Biochemist: The target is a phytochelatin synthase family protein from Cyanophyceae, possibly a single domain: QSRQDYWHLSVQFVTQNNQAFCGVASSVMVLNALGINAPSAPEYAPYRVFTQSNFFSNEKTRQVVSPEVVSRRGMTLNQLGGLLASYNAKVRVYHASDTNLAEFRRLTVQNLKQPGNFVITNYLRKAIGQETGGHISPIAAYNERNDRFLILDVSRYKYPPVWVKAADLWRAMATVDSDSRKTRGFVFVSKN

The starting binder is a 63-residue, three-helix minibinder: SRRERLKQRLIDVFAEVLAAAREGGVISAEEMERLVRIAAIDAKGMTIEELEEMIEFYKRLLR

Co-folded model of the target and the binder:
């Protein structure tokens, strides 16, 4: 239904550099789509653009969680929110345990209808029939007829964009992340 | 060469994605030009297999 988020994220679509960088890749897509001021990107001079290489270039961002930790363990939902906020994005973090399926669906559908607002989901792949572990990618669209969200999966070498039933995605987010001992969930991101 | 043809096809299909985003009002003409140039830089580093995969990927986005 919200075609603006789909196209906005599609033109910013990147493949995660490594298995641990799904959160970094998702953040890069969203921050670039929001037009937030990016660090220097020498490989694309004179253009300034977020890349997975320059994402940790400022100290404020590294203080949320280091690139070394992320390379070993990925990132938690709260770390994702903190990393985005370190670039002055407006962030709302929702752990699945603090919501329910109906609330997730309602809030996310409303967010997808608002220009300049993006949703990143953190979910367990196995709970939606995929291989494997926890994952992070943006939600780009909702299909009201079959109650499915479109995930733009940053592991483009493993999965294409996939339509996932809202109930299945909810259960995948309601799983516990052993690194945080909290459930997974979703974040809303906009420009301040 | 085959590689040069695939790089051009990738840029052409990505330009269709950009045109859709432009028509939707989410990017400016300046942003579109910038994104095309960035994609061209990225394409220089892709293998033939990567180019073929990305062409198919962008085609899928256009459906």
């Amino acid at each position: 239904q919200s075609r603006q988020d789909y196209w906005h994220l599609s033109v910013q679509f990147v493949t995660q550099n490594n298995q641990a960088f799904c959160g970094v890749a998702s953040s890069v897509m969203v921050l670039n789509a929001l037009g937030i001021n990016a660090p220097s990107a020498p490989e694309y001079a004179p253009y300034r653009v977020f890349t997975q290489s320059n994402f940790f270039s400022n100290e404020k961002t590294r203080q949320v969680v280091s690139p070394e930790v992320v390379s070993r363990r990925g990132m938690t939902l709260n770390q994702l929110g903190g990393l985005l906020a370190s670039y002055n994005a407006k962030v709302r973090v929702y752990h699945a345990s603090d919501t329910n399926l109906a609330e997730f669906r309602r809030l996310t559908v409303q967010n997808l209808k608002q220009p300049g607002n993006f949703v990143i989901t953190n979910y367990l792949r196995k709970a939606i029939g995929q291989e494997t572990g926890g994952h992070i990618s943006p939600i780009a669209a909702y299909n009201e007829r079959n109650d499915r969200f479109l995930i733009l999966d940053v592991s483009r070498y493993k999965y294409p964009p996939v339509w996932v039933k809202a109930a299945d995605l909810w259960r995948a987010m309601a799983t516990v992340d052993s690194d945080s001992r909290k459930t997974r969930g979703f974040v809303f991101v906009s420009k301040n | 060469s085959r590689r040069e043809r695939l790089k051009q096809r990738l840029i052409d299909v990505f330009a269709e994605v950009l045109a859709a985003a432009r028509e939707g009002g989410v990017i400016s003409a300046e942003e579109m030009e910038r994104l095309v140039r960035i994609a061209a830089i990225d394409a220089k580093g892709m293998t033939i297999e990567e180019l073929e995969e990305m062409i198919e990927f962008y085609k899928r986005l256009l459906r």

Where do they meet?

Structural biologist: The binder's first helix and the following loop cover target Trp7, His8 and Val11. Its second helix lies against target Tyr44 and Tyr47, and its third reaches target Tyr6, Phe13, Arg156 and Pro161. All structures and binding effects here are computed estimates, untested by experiment.

Biochemist: Take G24L/I27H/R60L. Binder Gly24 grazes target Gln4, Ile27 grazes His8 and Val11, and Arg60 grazes Pro160. Does this mutant improve binding, or is it a liability?

Structural biologist: It's a predicted liability. Leu24 packs against target Trp7 and His27 against His8, while Leu60 has no lasting contact. Binder Leu35 loses target Val11, which may outweigh new polar contacts elsewhere.

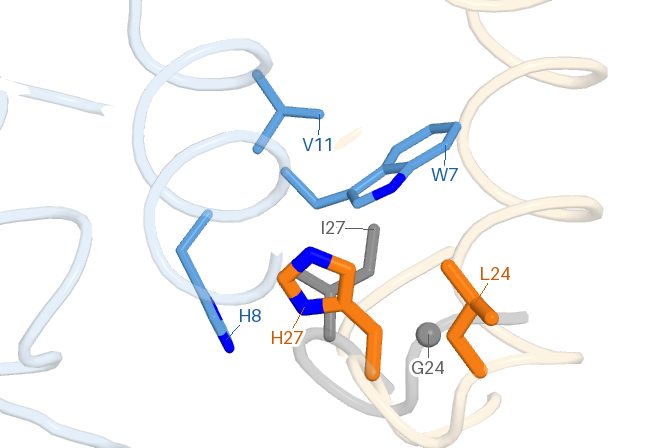
I27H and G24L near target Trp7, His8 and Val11, with old side chains gray, new ones orange and target residues blue. The close-ups each come from a single predicted structure, whose polar contacts are dashed; some don't hold up in repeat predictions, and the text doesn't count them.

Biochemist: In A20T/D42G/L62Y, binder Ala20 and Leu62 start against target Trp7, and Asp42 hydrogen-bonds to Tyr44. In which direction does it push binding?

Structural biologist: Steeply downward in the prediction, with no reliable placement. Glycine cannot make that side-chain hydrogen bond and tends to loosen helices, but any of the swaps could be responsible.

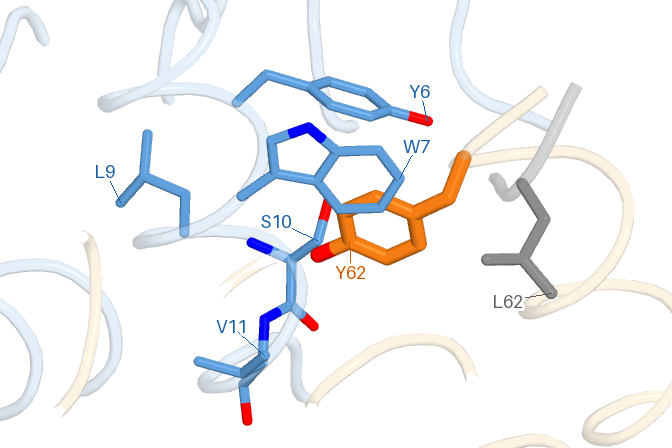
L62Y overlaid on the earlier pose, near target Tyr6, Trp7 and Ser10.

Biochemist: Binder Arg34 rests on target Tyr47, and Leu61 on Tyr6, with a backbone hydrogen bond. Does R34H/L61V reduce binding?

Structural biologist: Yes, greatly, in the prediction, and the docking becomes uncertain. Both replacements are shorter and may not reach their tyrosines.

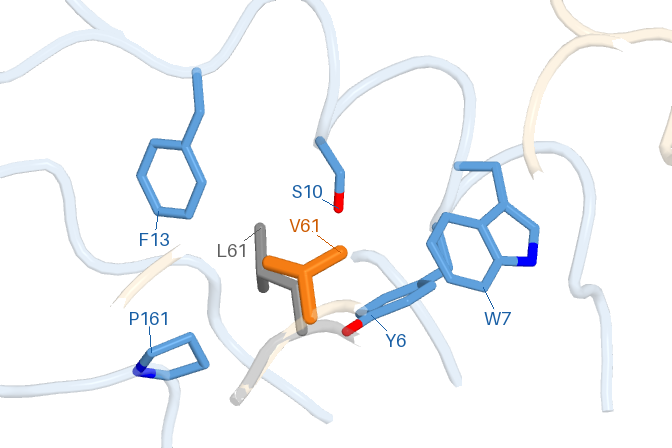
L61V overlaid on the earlier pose, near target Tyr6, Trp7 and Ser10.

Biochemist: Binder Ala20 touches target Trp7, and Ile41 touches Tyr44. Is A20V/I41K a help or a liability?

Structural biologist: Neither; it's predicted to be about neutral, so we keep the starting design. Both contacts survive, lysine presumably lying against the ring with its hydrocarbon stem.

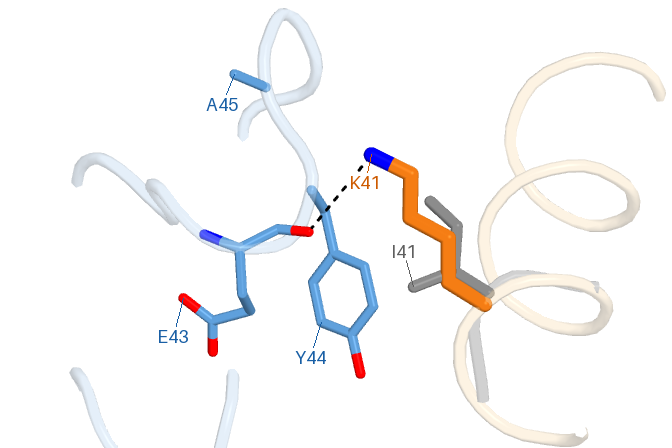
I41K beside target Glu43, Tyr44 and Ala45.

Biochemist: Binder Arg34 lies on target Tyr47, Phe57 sits among Phe13, Arg156 and Pro161, and Arg60 brushes Pro160. Which way does R34K/F57W/R60T push binding?

Structural biologist: Far downward, as modeled. The binder docks differently, with Lys34 at target Val11, Trp57 around Tyr6 and Trp163, and Thr60 skimming Arg3. Tryptophan may be too large for the original niche.

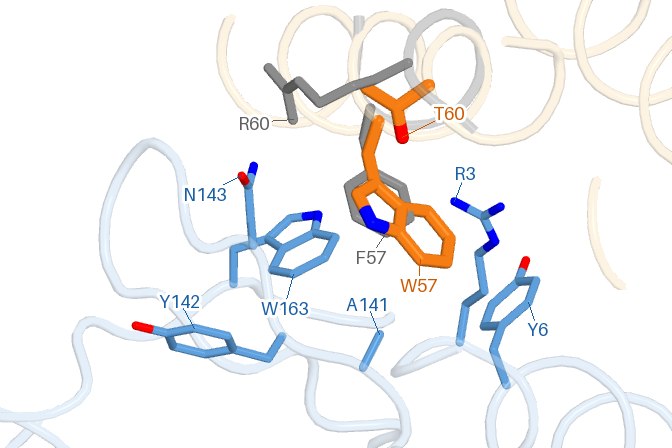
F57W and R60T near target Arg3, Tyr6 and Trp163, with the old binder overlaid on the new pose.

Biochemist: L18V/I38V/F57H alters that same phenylalanine, plus binder Leu18 on target Val11 and Ile38 on Tyr44. Does it reduce binding?

Structural biologist: Yes, the predicted loss is large. Val38 keeps target Tyr44, but Val18 hardly reaches Val11, and His57 holds Phe13 and Pro161 without Arg156. Smaller side chains probably bury less nonpolar surface.

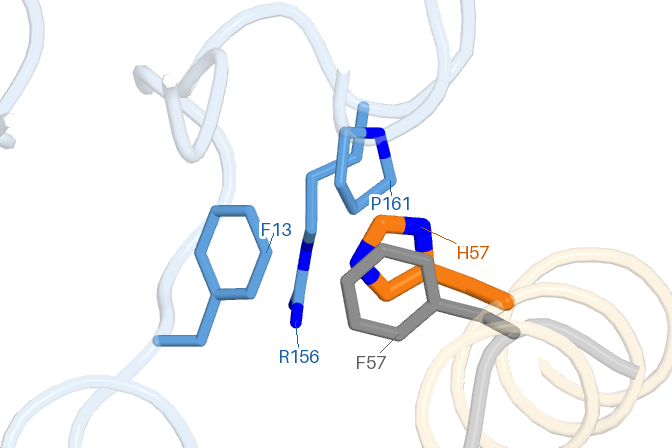
F57H near target Phe13, Arg156 and Pro161.

Biochemist: D42N/F57Q/R60K replaces binder Asp42, bonded to target Tyr44, Phe57 beside Phe13, and Arg60 at the edge of Pro160. Improvement or liability?

Structural biologist: A severe predicted liability, with no convincing pose. Trading a ring for a polar amide in a largely nonpolar niche is my main suspect, though it isn't isolated.

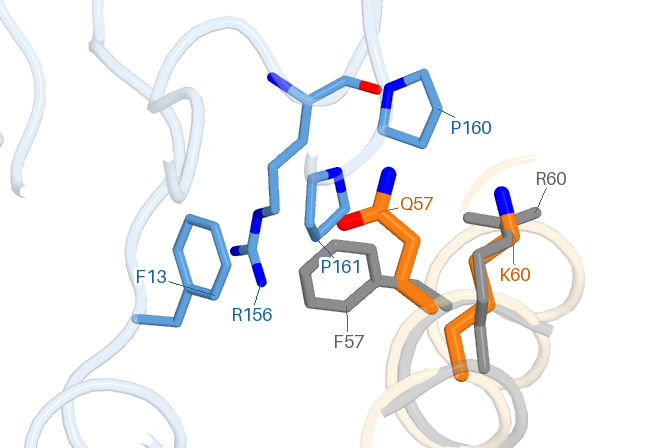
F57Q and R60K overlaid on the earlier pose, near target Phe13, Arg156 and Pro161.

Biochemist: Binder Ala21 contacts target Trp7, and Leu61 contacts Tyr6. Where does A21K/L61M send binding?

Structural biologist: Upward, by prediction, and this becomes the working design. Lys21 finds no steady partner, but Met61 spans target Tyr6, Trp7 and Ser10, perhaps because its flexible chain molds around the rings. Binder Leu18 and Ile27 also gain target Trp7, while Ala20 loses it.

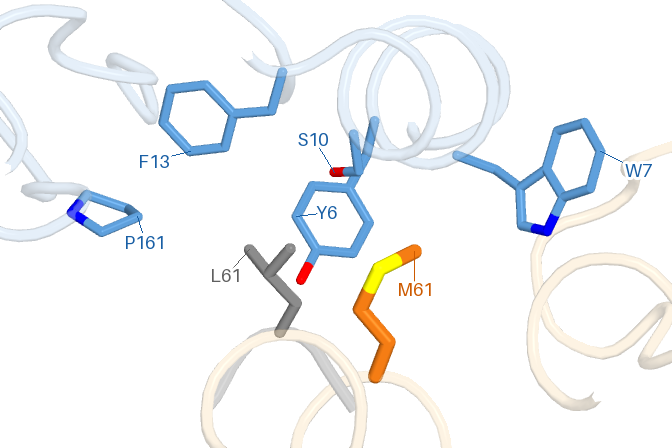
L61M near target Tyr6, Trp7 and Ser10.

Biochemist: Binder Ala20 is now free, Met54 lies on target Arg156, and Phe57 meets Ser10, Phe13 and Pro161. Does A20V/M54L/F57W reduce binding?

Structural biologist: Yes, predicted binding falls sharply. Val20 stays free, Leu54 only skims target Arg156, and Trp57 reaches Tyr6 and Leu152 besides Phe13 and Pro161. The binder shifts, and its Leu18 and Ile27 leave target Trp7, again suggesting an oversized ring.

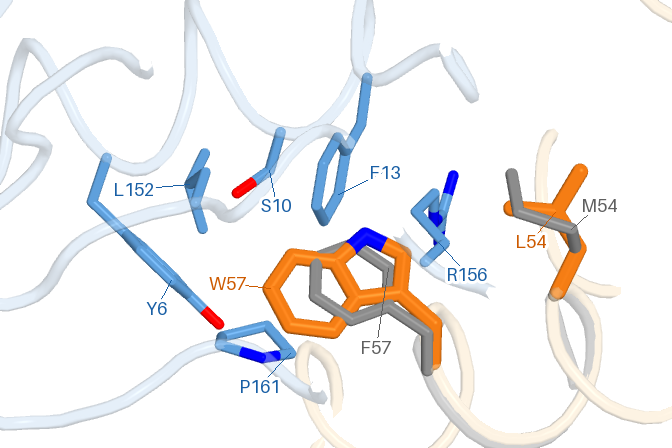
F57W and M54L near target Tyr6, Phe13, Arg156 and Pro161.

Biochemist: Binder Arg34 touches target Tyr47 and hydrogen-bonds to the Arg48 backbone, while Glu53 grazes Arg156. Does R34M/E53S help or hurt?

Structural biologist: It's predicted to help, and becomes the working design. Met34 keeps target Tyr47 without the hydrogen bond, so nonpolar packing may suffice there. Ser53 merely brushes target Pro160, but binder Glu50 gains Thr15 and Arg156, and Met54 gains Phe13. Neither swap can claim sole credit.

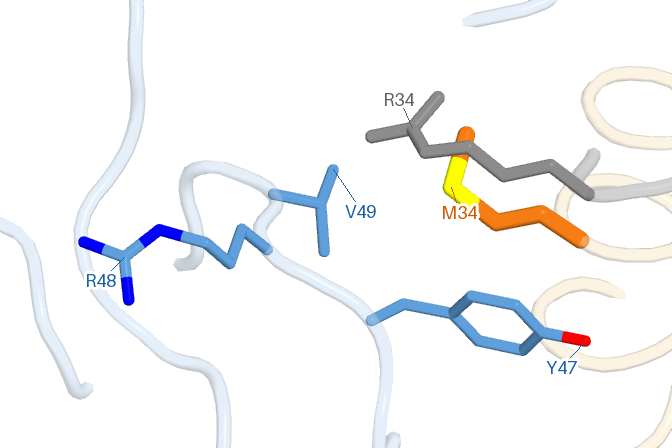
R34M beside target Tyr47, Arg48 and Val49.

Biochemist: Binder Val17 packs against target Trp7 with a backbone hydrogen bond, Glu33 brushes Tyr47, and Met54 touches Phe13 and Arg156. In which direction does V17I/E33D/M54F push binding?

Structural biologist: Strongly downward in the model, leaving no trustworthy pose. Added bulk at binder positions 17 and 54 might crowd the interface, but that's conjecture.

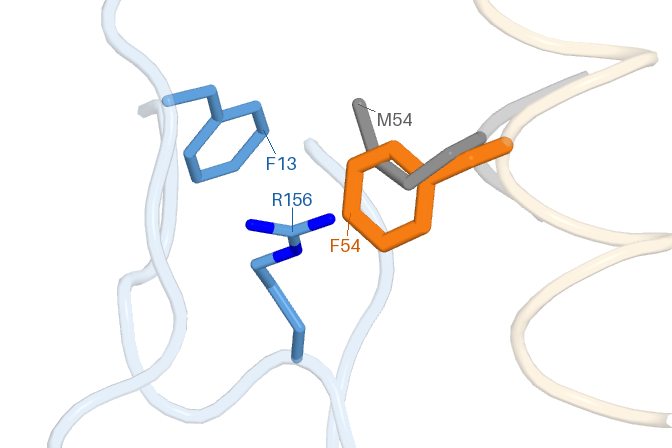
M54F near target Phe13 and Arg156.

Biochemist: Binder Met34 rests on target Tyr47, Leu35 grazes Val11 and Gln12, and Phe57 contacts Ser10, Phe13, Leu152 and Pro161. Does M34N/L35K/F57Q reduce binding?

Structural biologist: Yes, drastically, as computed, and the binder finds no definite position. All three swaps put polar groups where nonpolar ones faced the target, probably making burial costly.

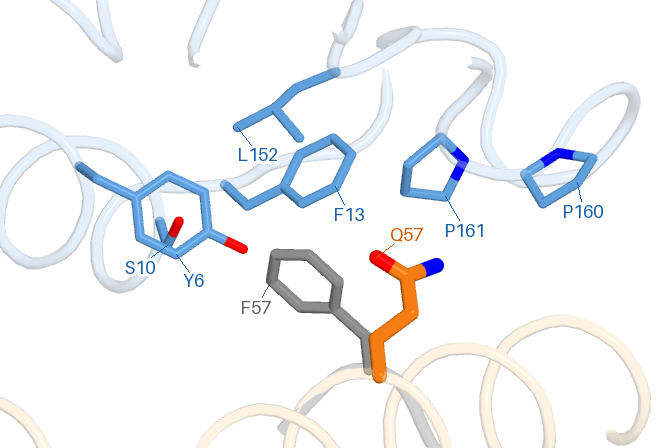
F57Q overlaid on the earlier pose, near target Phe13, Leu152 and Pro161.

Biochemist: A20V/F57L changes binder Ala20, which has no stable contact, and Phe57 in that same niche. Improvement or liability?

Structural biologist: A major predicted liability, without a dependable pose. A20V was tolerated in an earlier mutant, so suspicion falls on Leu57. Being nonpolar seems insufficient without the flat ring.

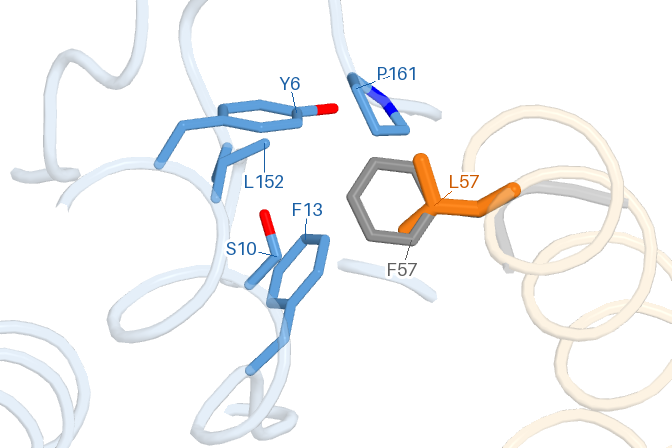
F57L overlaid on the earlier pose, near target Phe13, Leu152 and Pro161.

Biochemist: In the working design, binder Lys21 now touches target Trp7, Gly24 is free, and Met54 contacts Phe13 and Arg156. Which way does K21A/G24R/M54R move binding?

Structural biologist: Upward, the prediction says, making this the working design. Binder Ala20, Ala21 and Arg24 all pack against target Trp7, though Val17 lets go. Arg54 hydrogen-bonds to target Thr15 and lies along Arg156. Arginine's flat end can stack on rings and other arginines, which may offset the nearby like charge.

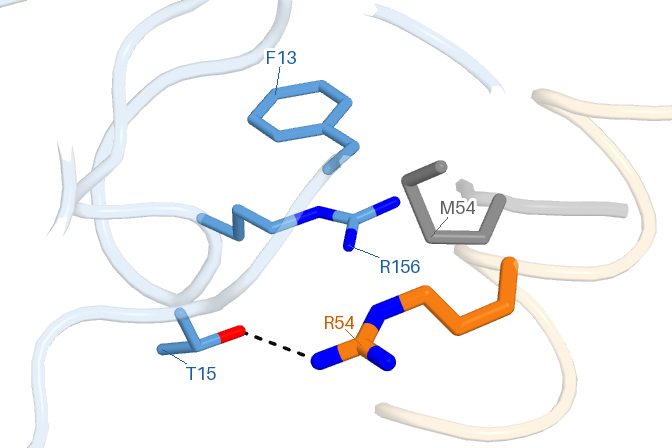
M54R near target Phe13, Thr15 and Arg156.

Biochemist: R24H/R54Y replaces both binder arginines, one on target Trp7, the other at Thr15 and Arg156. Does it reduce binding?

Structural biologist: Yes, by a wide predicted margin. Yet His24 and Tyr54 keep those partners, and the like-charge pairing disappears. The contacts don't explain this loss.

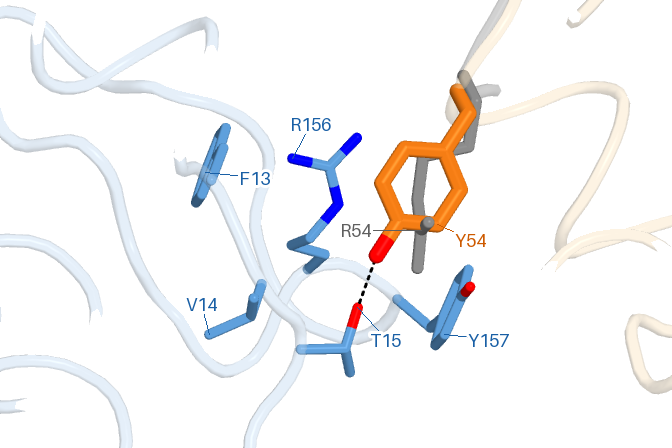
R54Y near target Phe13, Thr15 and Arg156.

Biochemist: Binder Ala20 sits on target Trp7, and Met34 on Tyr47 and Val49. Is A20G/M34W a gain or a liability?

Structural biologist: A large liability in the prediction. The pose shifts, and neither new residue holds a contact. Glycine gives up the methyl that met the ring, and tryptophan may not fit methionine's space.

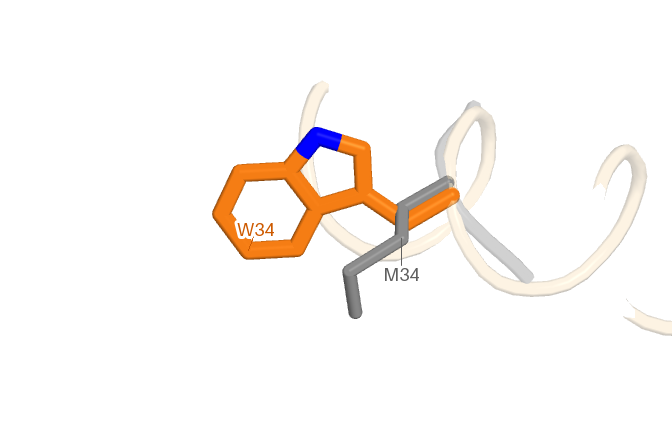
M34W with the old binder overlaid on the new pose, and no target residue close enough to draw.

Biochemist: M34L/I41L changes that methionine on target Tyr47 and Val49, plus binder Ile41 on Tyr44. In which direction does binding go?

Structural biologist: Downward, as modeled. Both leucines keep those partners, and Leu34 adds target Tyr44. But binder Asp42 loses its hydrogen bond to Tyr44 and Arg37 moves off Tyr47, so the altered shapes may disturb their neighbors.

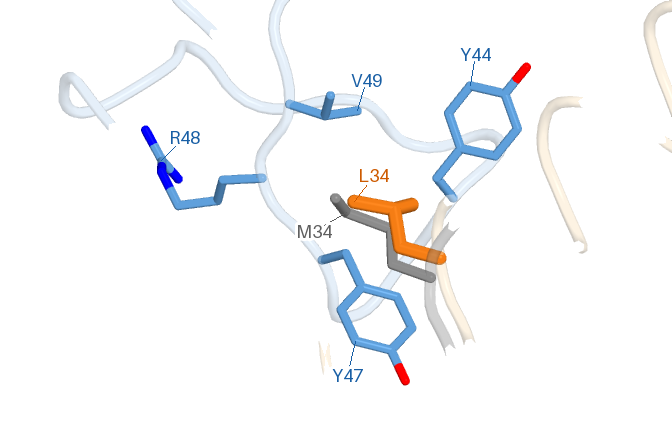
M34L near target Tyr44, Tyr47 and Val49.

Biochemist: Binder Val17 grazes target Trp7 and Val11, Glu33 grazes Tyr47, and Arg37 packs against it. Does V17S/E33D/R37Q reduce binding?

Structural biologist: Yes, the predicted drop is large. Gln37 keeps target Tyr47, Asp33 loses it, and Ser17 only skims Trp7. Binder Met61 also leaves Trp7. Serine may weaken the support around that ring, though the swaps can't be separated.

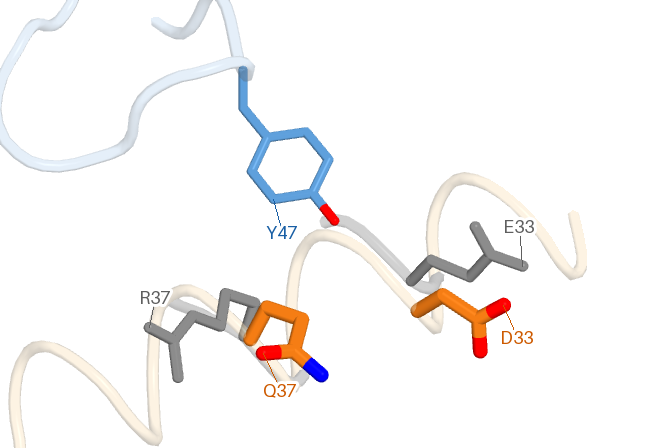
R37Q and E33D near target Tyr47.

Biochemist: Which design is best overall?

Structural biologist: The working design, carrying G24R/R34M/E53S/M54R/L61M relative to the start. Its modeled interface is confident, and its predicted binding is far better: SRRERLKQRLIDVFAEVLAAARERGVISAEEMEMLVRIAAIDAKGMTIEELESRIEFYKRMLR

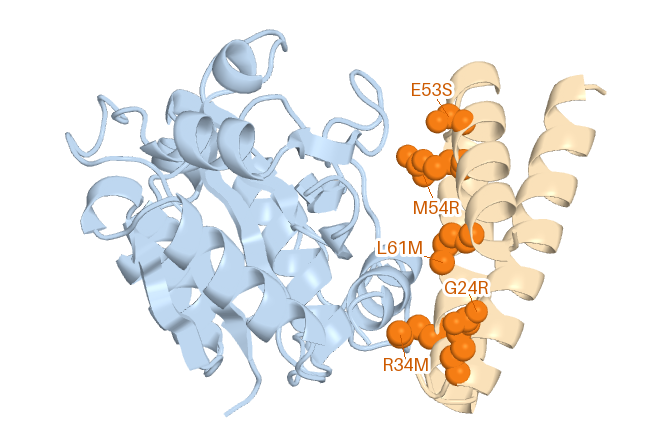
The final complex, with the target pale blue, the binder pale orange and side chains differing from the start as orange spheres.

Biochemist: What does this target want from a binder?

Structural biologist: The predictions favor close packing around its aromatic residues. Target Trp7 takes the binder's small Ala20 and Ala21, along with Arg24, Val26 and a flexible Met61 that also reaches Tyr6. Target Val11 takes the nonpolar binder Leu18 and Leu35.

Around target Tyr44, Tyr47 and Val49, they favor binder Met34, the long Arg37, nonpolar Ile38 and a hydrogen bond from Asp42, while position 41 appears to accept isoleucine or lysine. Target Phe13 and Pro161 suit phenylalanine at binder position 57, and target Thr15 and Arg156 accommodate arginine at 54.

Most swaps came in groups, so individual preferences are inferences. Still, the predictions argue against replacing binder Phe57, since every mutant doing so fares far worse. They also discourage rings or short polar side chains at binder position 34, glycine in the contacting helices at 20 or 42, and trimming the nonpolar side chains that face the target.